User: The target is ribosome-binding factor A from an Acidobacteriota bacterium: MLMPAPPHRHERLSDQVRDEVAELVAAELKDPRIGLATVTGVELSPDYRHVLALVTVLGEAEEQKRTLEGLESAAGFVAHELARRLRLRRMPEVVFALDRDAQEAERVDALLREMKGKP
The starting binder is a nanobody: QVQLQESGGGLVQAGGSLRLSCAASGRISFIYLMGWYRQAPGKERELVATIYTSGFTNYADSVRGRFTIARDNAKNTVYLQMNSLNPEDTAVYYCNALDFDFGSREMYSYWGQGTQVTVSS

Structure prediction before any mutation:
Amino acid sequence: MLMPAPPHRHERLSDQVRDEVAELVAAELKDPRIGLATVTGVELSPDYRHVLALVTVLGEAEEQKRTLEGLESAAGFVAHELARRLRLRRMPEVVFALDRDAQEAERVDALLREMKGKP
Amino acid sequence: QVQLQESGGGLVQAGGSLRLSCAASGRISFIYLMGWYRQAPGKERELVATIYTSGFTNYADSVRGRFTIARDNAKNTVYLQMNSLNPEDTAVYYCNALDFDFGSREMYSYWGQGTQVTVSS
């Protein structure tokens, strides 16, 4: 961390991290397993030790899995670049995951209703 | 295991306002997304609004401009301010949270029991 944070620093840092991760994924990662991936969001844990990078990946399930494996393999490089570019004192752990928003929550709810035996 | 507790529902006249709250407790890892869904009798559950820890929000078209979602990340609590209510907003409102466990790298979805909102003409 560069300085003691003002009241809204978490939100500002999250935006900076999102921009940097998106640029790195779009332009800097060279792993041939990484297909067409788009960073749709970045969420920082409250202690700033973890970055959850949410992505969408074009393709079938196999290509999505392969791309996530490539992104995971690059997570250390991304973490190092984030710390360097944003002048962080501690390198965060970066984790990539598919963006599963409200539509996924609705599918899980339907499954839970089936498991309970009620509509 | 995360537990969600909604509050703030009730009966209100058309044009009125209500504020819903939902607090998460239990074994929380990282709740990166919280939101509200609603279900009217005989209809499917639908998205109302969601909010990420970053502050980014999404709203259903039917509530945009009338409802405001907000969260307090430190308290793992989400709020829904509902203004200009009409009878079509009558439903059971459910809180949802997506919790990501960095250790297992698994995402878990949790739902509250729901709170009734009734808007009379």
């Amino acid at each position: 961390m560069l300085m003691p944070a003002p009241p809204h620093r978490h939100e500002r840092l999250s935006d900076q991290v999102r921009d940097e991760v998106a640029e790195l994924v779009a332009a800097e990662l060279k792993d041939p397993r990484i297909g067409l991936a788009t960073v749709t969001g970045v969420e920082l844990s409250p202690d700033y030790r973890h970055v959850l990078a949410l992505v969408t990946v074009l393709g079938e399930a196999e290509e999505q899995k392969r791309t996530l494996e490539g992104l995971e393999s690059a997570a250390g490089f991304v973490a190092h670049e984030l710390a360097r570019r944003l002048r962080l004192r501690r390198m965060p752990e970066v984790v990539f995951a598919l963006d599963r928003d409200a539509q996924e929550a609705e599918r899980v709810d339907a499954l839970l209703r089936e498991m309970k035996g009620k509509p | 295991q995360v537990q969600l507790q909604e509050s703030g529902g009730g009966l209100v006249q058309a044009g009125g306002s209500l504020r819903l709250s939902c607090a998460a407790s239990g074994r929380i890892s990282f709740i990166y997304l919280m939101g509200w869904y609603r279900q009217a009798p005989g209809k499917e559950r639908e998205l109302v609004a969601t909010i990420y820890t970053s502050g980014f929000t999404n709203y259903a078209d039917s509530v945009r401009g009338r409802f405001t979602i907000a969260r307090d990340n430190a308290k793992n609590t989400v709020y829904l301010q509902m203004n200009s209510l009409n009878p079509e907003d009558t439903a059971v409102y459910y809180c949802n949270a997506l919790d990501f466990d960095f250790g297992s790298r698994e995402m878990y979805s949790y739902w509250g029991q729901g709170t009734q909102v009734t808007v009379s003409s």
Where do they meet?

Expert: Mainly on the target's strands, where hydrophobic L52, L54 and V95 lie near acidic E43 and E93. The binder's CDR1 and CDR2 gather around target E43, while its CDR3 reaches toward target V95. Numbering runs sequentially along each chain, without an antibody scheme. All structures and outcomes here are model predictions, and experiments might disagree.

User: What would you expect from F30M+Y52W+R105L in the binder?

Expert: Probably weaker binding. In the template, meaning the best design so far, F30 rests on target E43 through P46, Y52 lies against target E43 and L54, and R105 forms salt bridges with target E72 and E93. The variant has no reliable placement, so the responsible substitution is unclear.

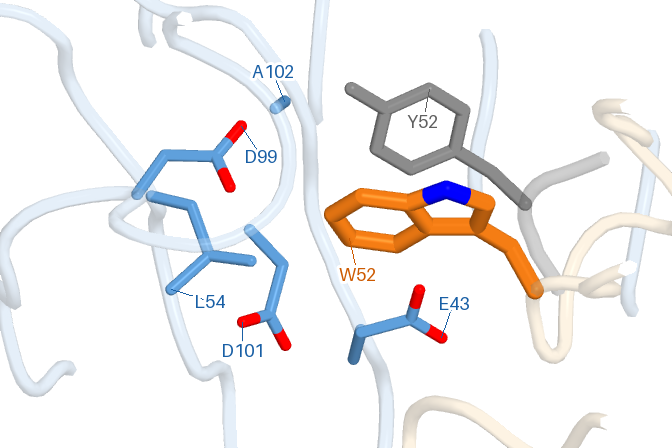
Y52W near target E43, L54 and D101, with the old side chain gray, the new one orange and target residues blue. These views use one predicted model apiece and draw its polar contacts as dashes; only those that persist from model to model count as bonds in the text.

User: Would swapping the template for F102W+R105G improve binding?

Expert: No, it is a predicted setback. Binder F102 nestles against target H50, L52 and V95. Tryptophan may crowd that spot, and glycine cannot keep R105's salt bridges, but the new pose is too uncertain to confirm either explanation.

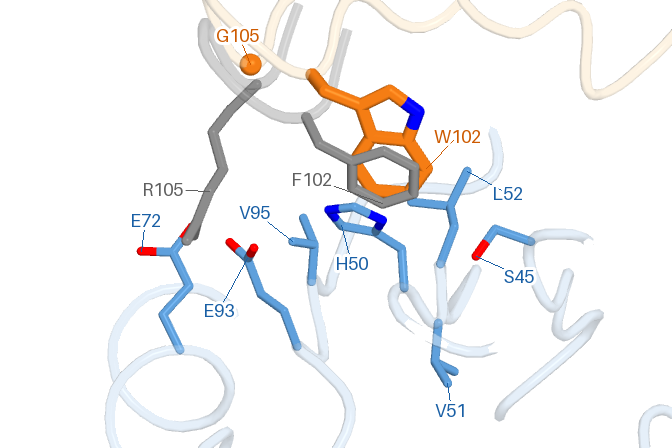
F102W+R105G with target H50, L52, E72, E93 and V95.

User: Would F100Y make binding worse or better?

Expert: Worse, the predictions say. Binder F100 in CDR3 covers target L52 and V95, and adding just a hydroxyl leaves the docking uncertain. I infer that this greasy patch suits phenylalanine's shape and offers little to a polar group.

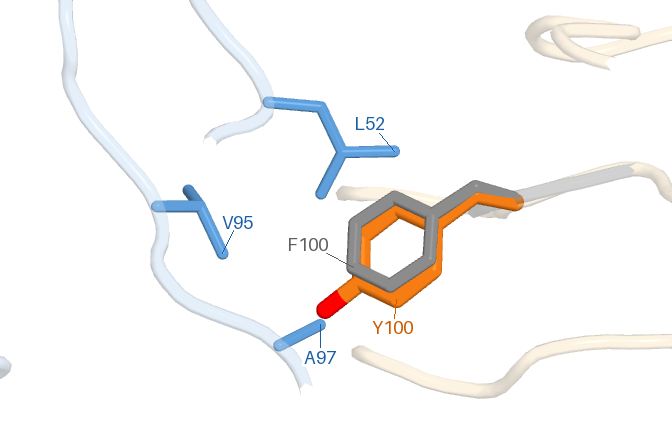
F100Y laid onto the earlier design's pose, beside target L52 and V95.

User: Does F100L+F102P cost us anything?

Expert: Yes, binding is predicted to drop. Both binder rings that cover target L52 and V95 are gone, and proline may also bend CDR3. No dependable pose emerges to separate these effects.

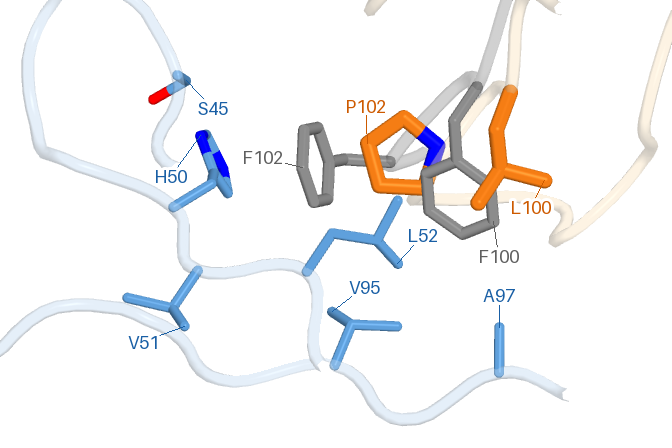
F100L+F102P laid onto the earlier design's pose, near target H50, L52 and V95.

User: Does F102L+R105P weaken or strengthen the grip?

Expert: It weakens the modelled grip. Leucine lacks the flat face that binder F102 presents to target H50, L52 and V95, and proline has no charge for target E72 and E93. Either could matter, as the binder's position becomes unclear.

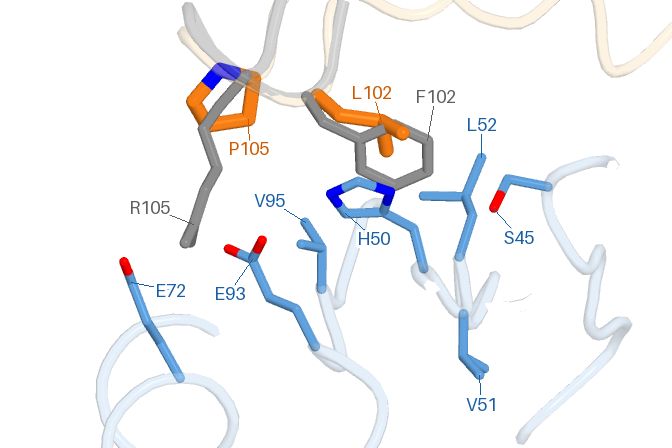
F102L+R105P laid onto the earlier design's pose, with target H50, L52, E72 and E93.

User: What should I expect from F102Y+R105I+S109I?

Expert: Expect much weaker binding. Binder S109 only grazes target A105 and V108, so the likelier causes are a hydroxyl on the F102 ring or the loss of R105's charge. Without a trustworthy pose, that remains inference.

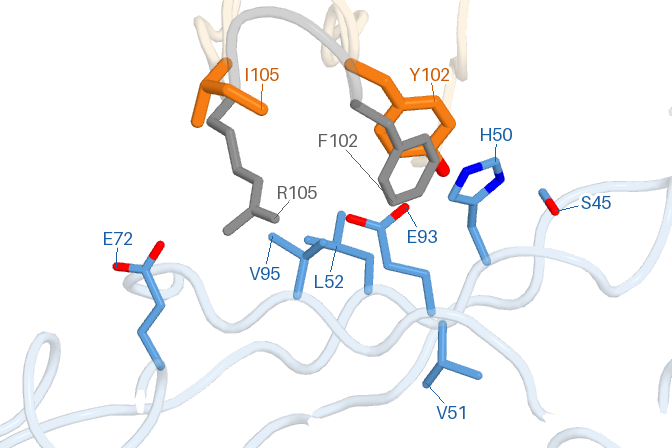
F102Y and R105I laid onto the earlier design's pose, near target L52, E72, E93 and V95.

User: Would F30L be an improvement on the template?

Expert: No, a setback is predicted. Binder F30 spreads across target E43, L44, S45 and P46, where a strand runs into a loop. With leucine the model cannot settle on a pose, suggesting that hydrophobicity alone does not replace this ring's fit.

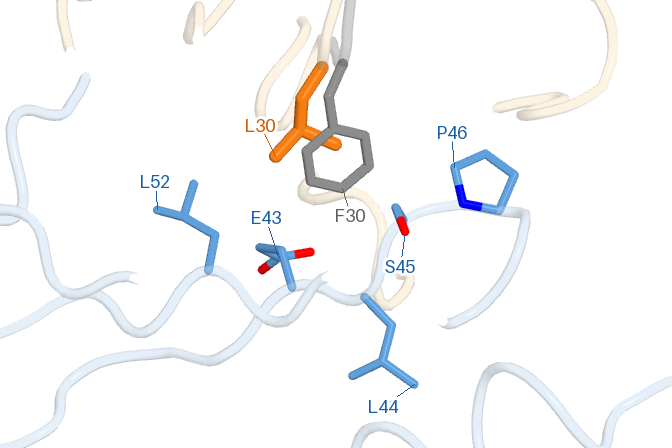
F30L laid onto the earlier design's pose, beside target E43 through P46.

User: Is binding worse or better with M107E?

Expert: Better, as modelled, and this becomes the template. Binder M107 in CDR3 brushes target L98 and R100, whereas E107 brushes only R100, and the pose shifts. An acid near arginine is plausibly favorable, but no salt bridge appears, so the contacts don't fully explain the gain.

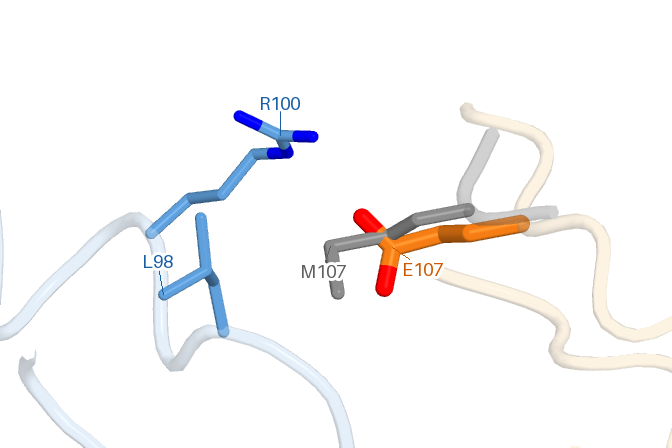
M107E beside target L98 and R100.

User: Does F100L alone cost anything on this template?

Expert: Yes, some predicted binding is lost. The leucine keeps contact with target L52 but loses V95. The pose moves, bringing binder Y52 against target D101 and binder L98 against target R100, without making up the loss. Phenylalanine seems to span the patch better.

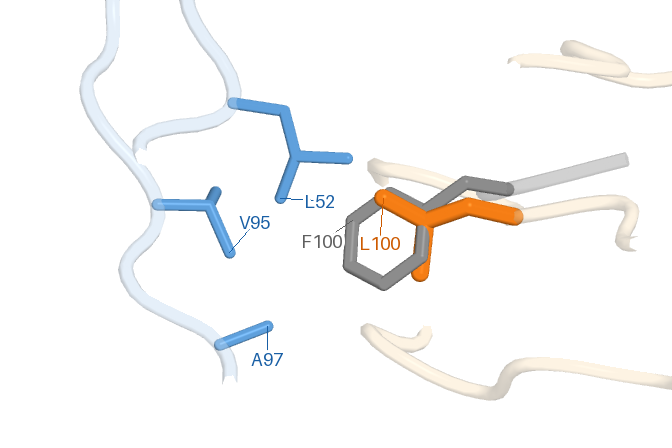
F100L near target L52, V95 and A97.

User: Does F56R+L98R loosen or tighten the grip?

Expert: It tightens the predicted grip greatly, and both substitutions carry forward. Neither binder F56 in CDR2 nor binder L98 in CDR3 has a lasting target contact. As arginines, they form salt bridges, R56 with target E43 and R98 with target D101. Long, positive side chains appear to suit these acids, though their separate contributions are unknown.

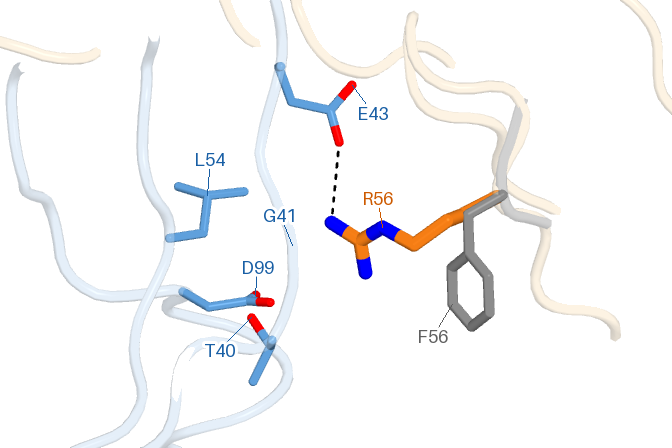
F56R with target T40, E43, L54 and D99.

User: What would you expect from S29N+S104R+E106K?

Expert: Expect roughly unchanged binding, so the template stays. None of these binder positions engages the target steadily, before or after, and binder R105 slips off target V95. Extra positive charge apparently adds little without a partner.

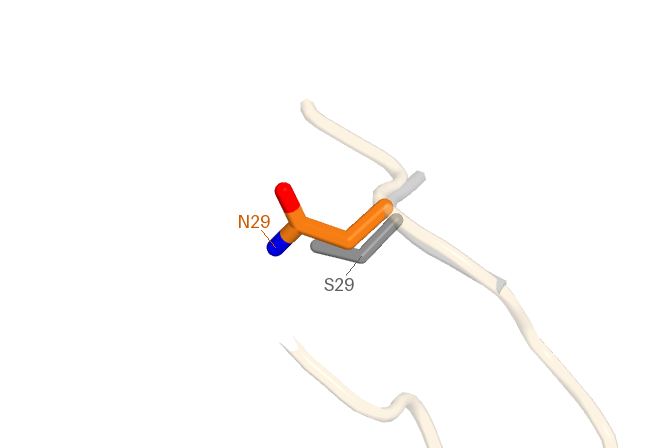
S29N, with no target residue close enough to draw.

User: Would switching to S29N alone improve things?

Expert: No, it is predicted to be a lateral change and is not kept. At this CDR1 position, neither serine nor asparagine holds a contact with the target.

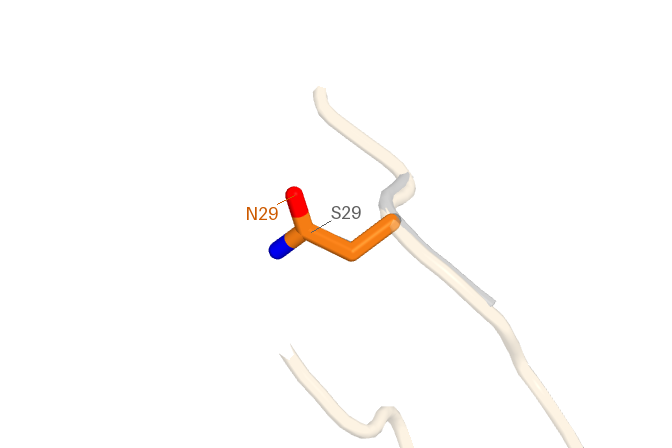
S29N, with the old binder laid onto the new pose and no target residue within drawing range.

User: Would T57I make binding worse or better?

Expert: Neither, by prediction, and the template stands. Although it follows binder R56 in CDR2, position 57 makes no consistent target contact, so trading a hydroxyl for more hydrocarbon has little to act on.

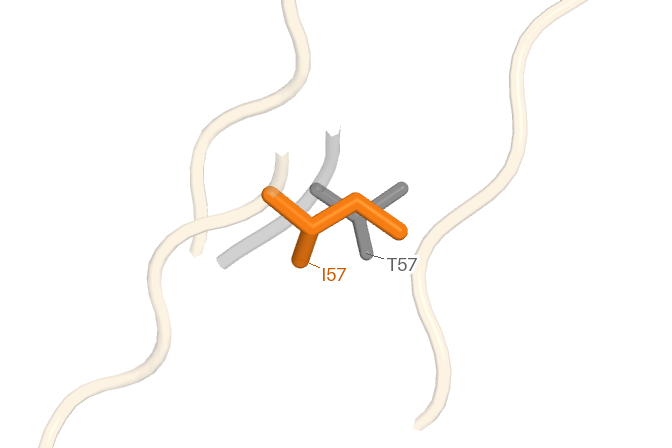
T57I, with no target residue near enough to show.

User: Does E106K alone cost anything?

Expert: No, predicted binding holds, with no gain to keep. Reversing a charge beside binder R105 might seem useful near an acidic surface, but neither glutamate nor lysine finds a steady target partner.

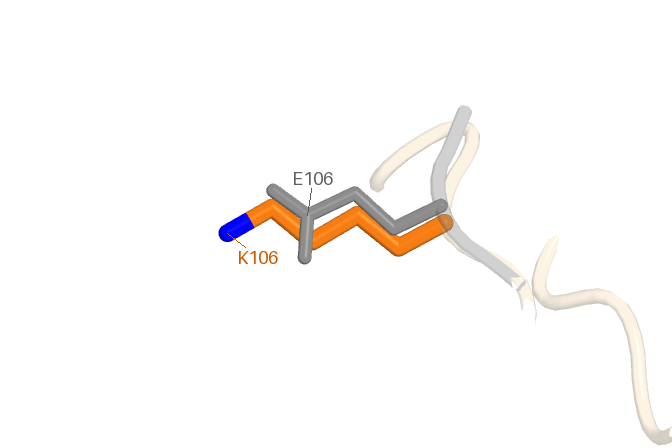
E106K, with no target residue close enough to appear.

User: Does S29N+L33V+E106K weaken or strengthen the grip?

Expert: It strengthens the computed grip, and all three enter the template. Binder L33 in CDR1 skims target D101, while the shorter valine loses that touch, and N29 and K106 still have no stable contacts. Their earlier neutrality points toward L33V, but it is never tested alone, and the contacts don't explain the gain.

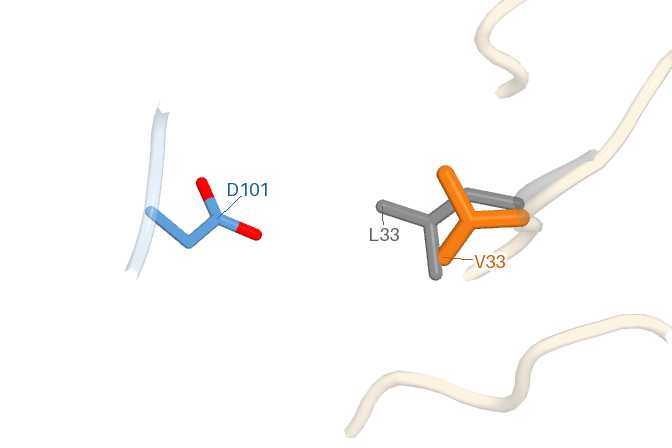
L33V near target D101.

User: What should I expect from F30W+F100Y?

Expert: Much weaker binding, most likely. Binder W30 keeps the contacts with target E43 through P46 and adds L52, but binder Y100 leaves L52 and only grazes V95. Elsewhere, binder R56 loses its salt bridge to target E43, F102 loses target L52, and R105 loses target V95. The larger rings may disturb the shared fit, and F100Y is already unfavorable alone.

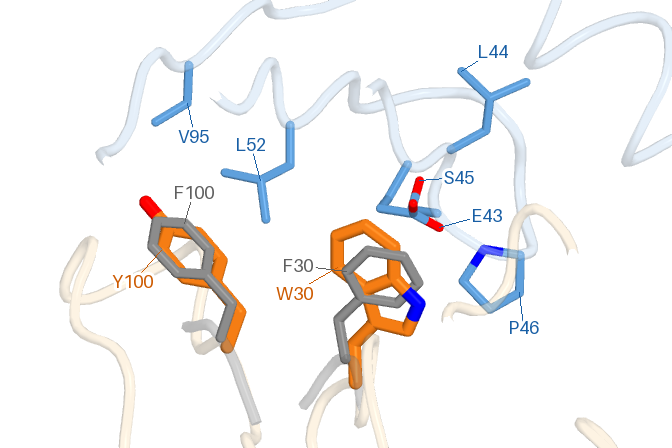
F30W+F100Y with target E43 through P46, L52 and V95.

User: Would F30Y+Y52P improve on the template?

Expert: No, it is a large predicted setback, with no convincing docking. Tyrosine adds a hydroxyl to the binder ring beside target P46. Proline removes the ring lying on target E43 and L54, and could distort the CDR2 backbone that hydrogen-bonds to E43. The two effects cannot be separated.

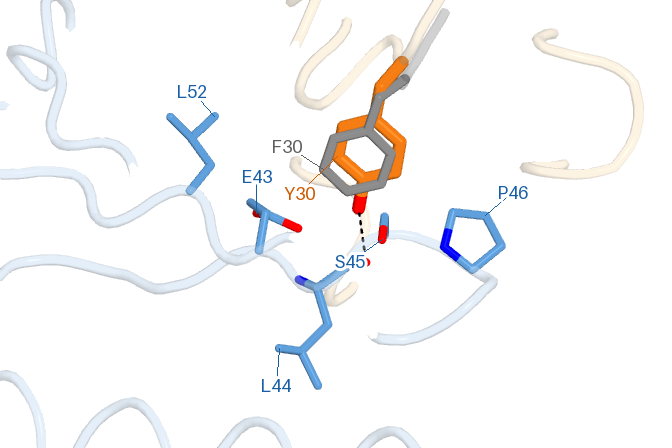
F30Y beside target E43 through P46 and L52.

User: Would Y32V+T53E+G55F make binding worse or better?

Expert: Far worse, in the model. Binder Y32 touches target E43, L52 and L54, but valine reaches only L52. Binder E53 keeps its backbone hydrogen bond to target E43, yet replaces threonine's side-chain bond with a nearby like charge.

There are gains: E53 hydrogen-bonds to target H10 and the L44 backbone, F55 meets target P6, P7 and H10 where glycine just skims E11, and binder Y52 bonds to target D101. Repulsion and lost packing plausibly outweigh them.

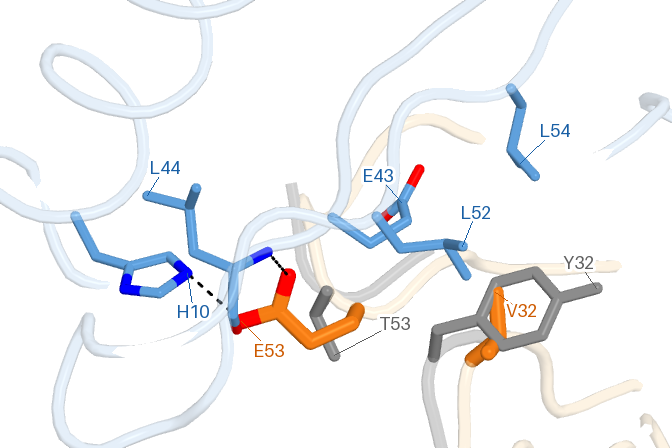
T53E and Y32V with target H10, E43, L44, L52 and L54.

User: Does Y32N+F100L+F102M cost us anything?

Expert: Yes, a great deal of predicted binding. All three binder rings touch target L52 in the template, and their replacements are polar, smaller or more flexible. The pose becomes unreliable, which fits a loss of hydrophobic cover without singling out one substitution.

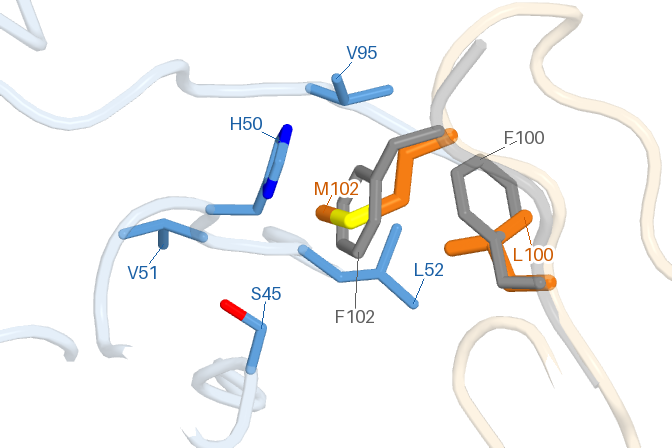
F100L and F102M laid onto the earlier design's pose, near target H50, L52 and V95.

User: Which design is best overall?

Expert: The one carrying S29N+L33V+F56R+L98R+E106K+M107E, which has a confidently modelled interface and is predicted to bind far better than the start: QVQLQESGGGLVQAGGSLRLSCAASGRINFIYVMGWYRQAPGKERELVATIYTSGRTNYADSVRGRFTIARDNAKNTVYLQMNSLNPEDTAVYYCNARDFDFGSRKEYSYWGQGTQVTVSS

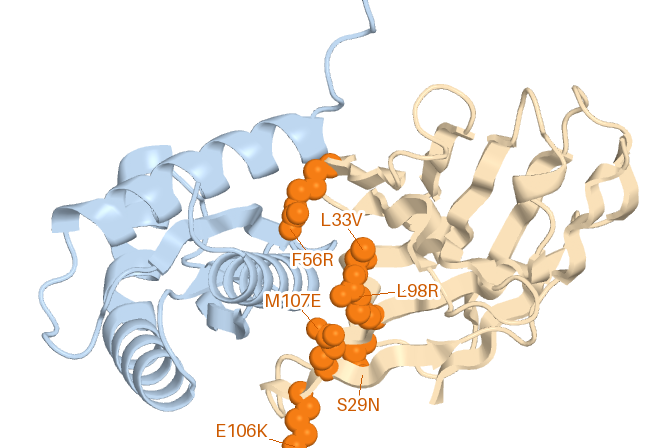
The final complex, with the target pale blue, the binder pale orange and side chains that differ from the start as orange spheres.

User: What does this target want from a binder?

Expert: The predictions favor aromatic cover over its hydrophobic strand residues, with positive charges reaching the surrounding acids. Binder F30 lies along target E43 through P46, Y32 and Y52 cover target E43 and L54, and F100 and F102 share target L52 and V95. The case for phenylalanine is clearest at 30 and 100, where single substitutions are unfavorable. Evidence for the other rings, and for R105, comes from combined changes.

Target E43 is the polar hub, accepting hydrogen bonds from binder T53 and S54. Arginines suit binder position 56, bridging to target E43 and D99, position 98, bridging to D101, and position 105, bridging to E72 and E93.

The predictions argue against shrinking the rings or adding hydroxyls to them, placing an acid beside target E43, and putting proline into the contact loops. They favor charge that reaches a partner, and show little benefit from isolated changes at binder positions that touch nothing.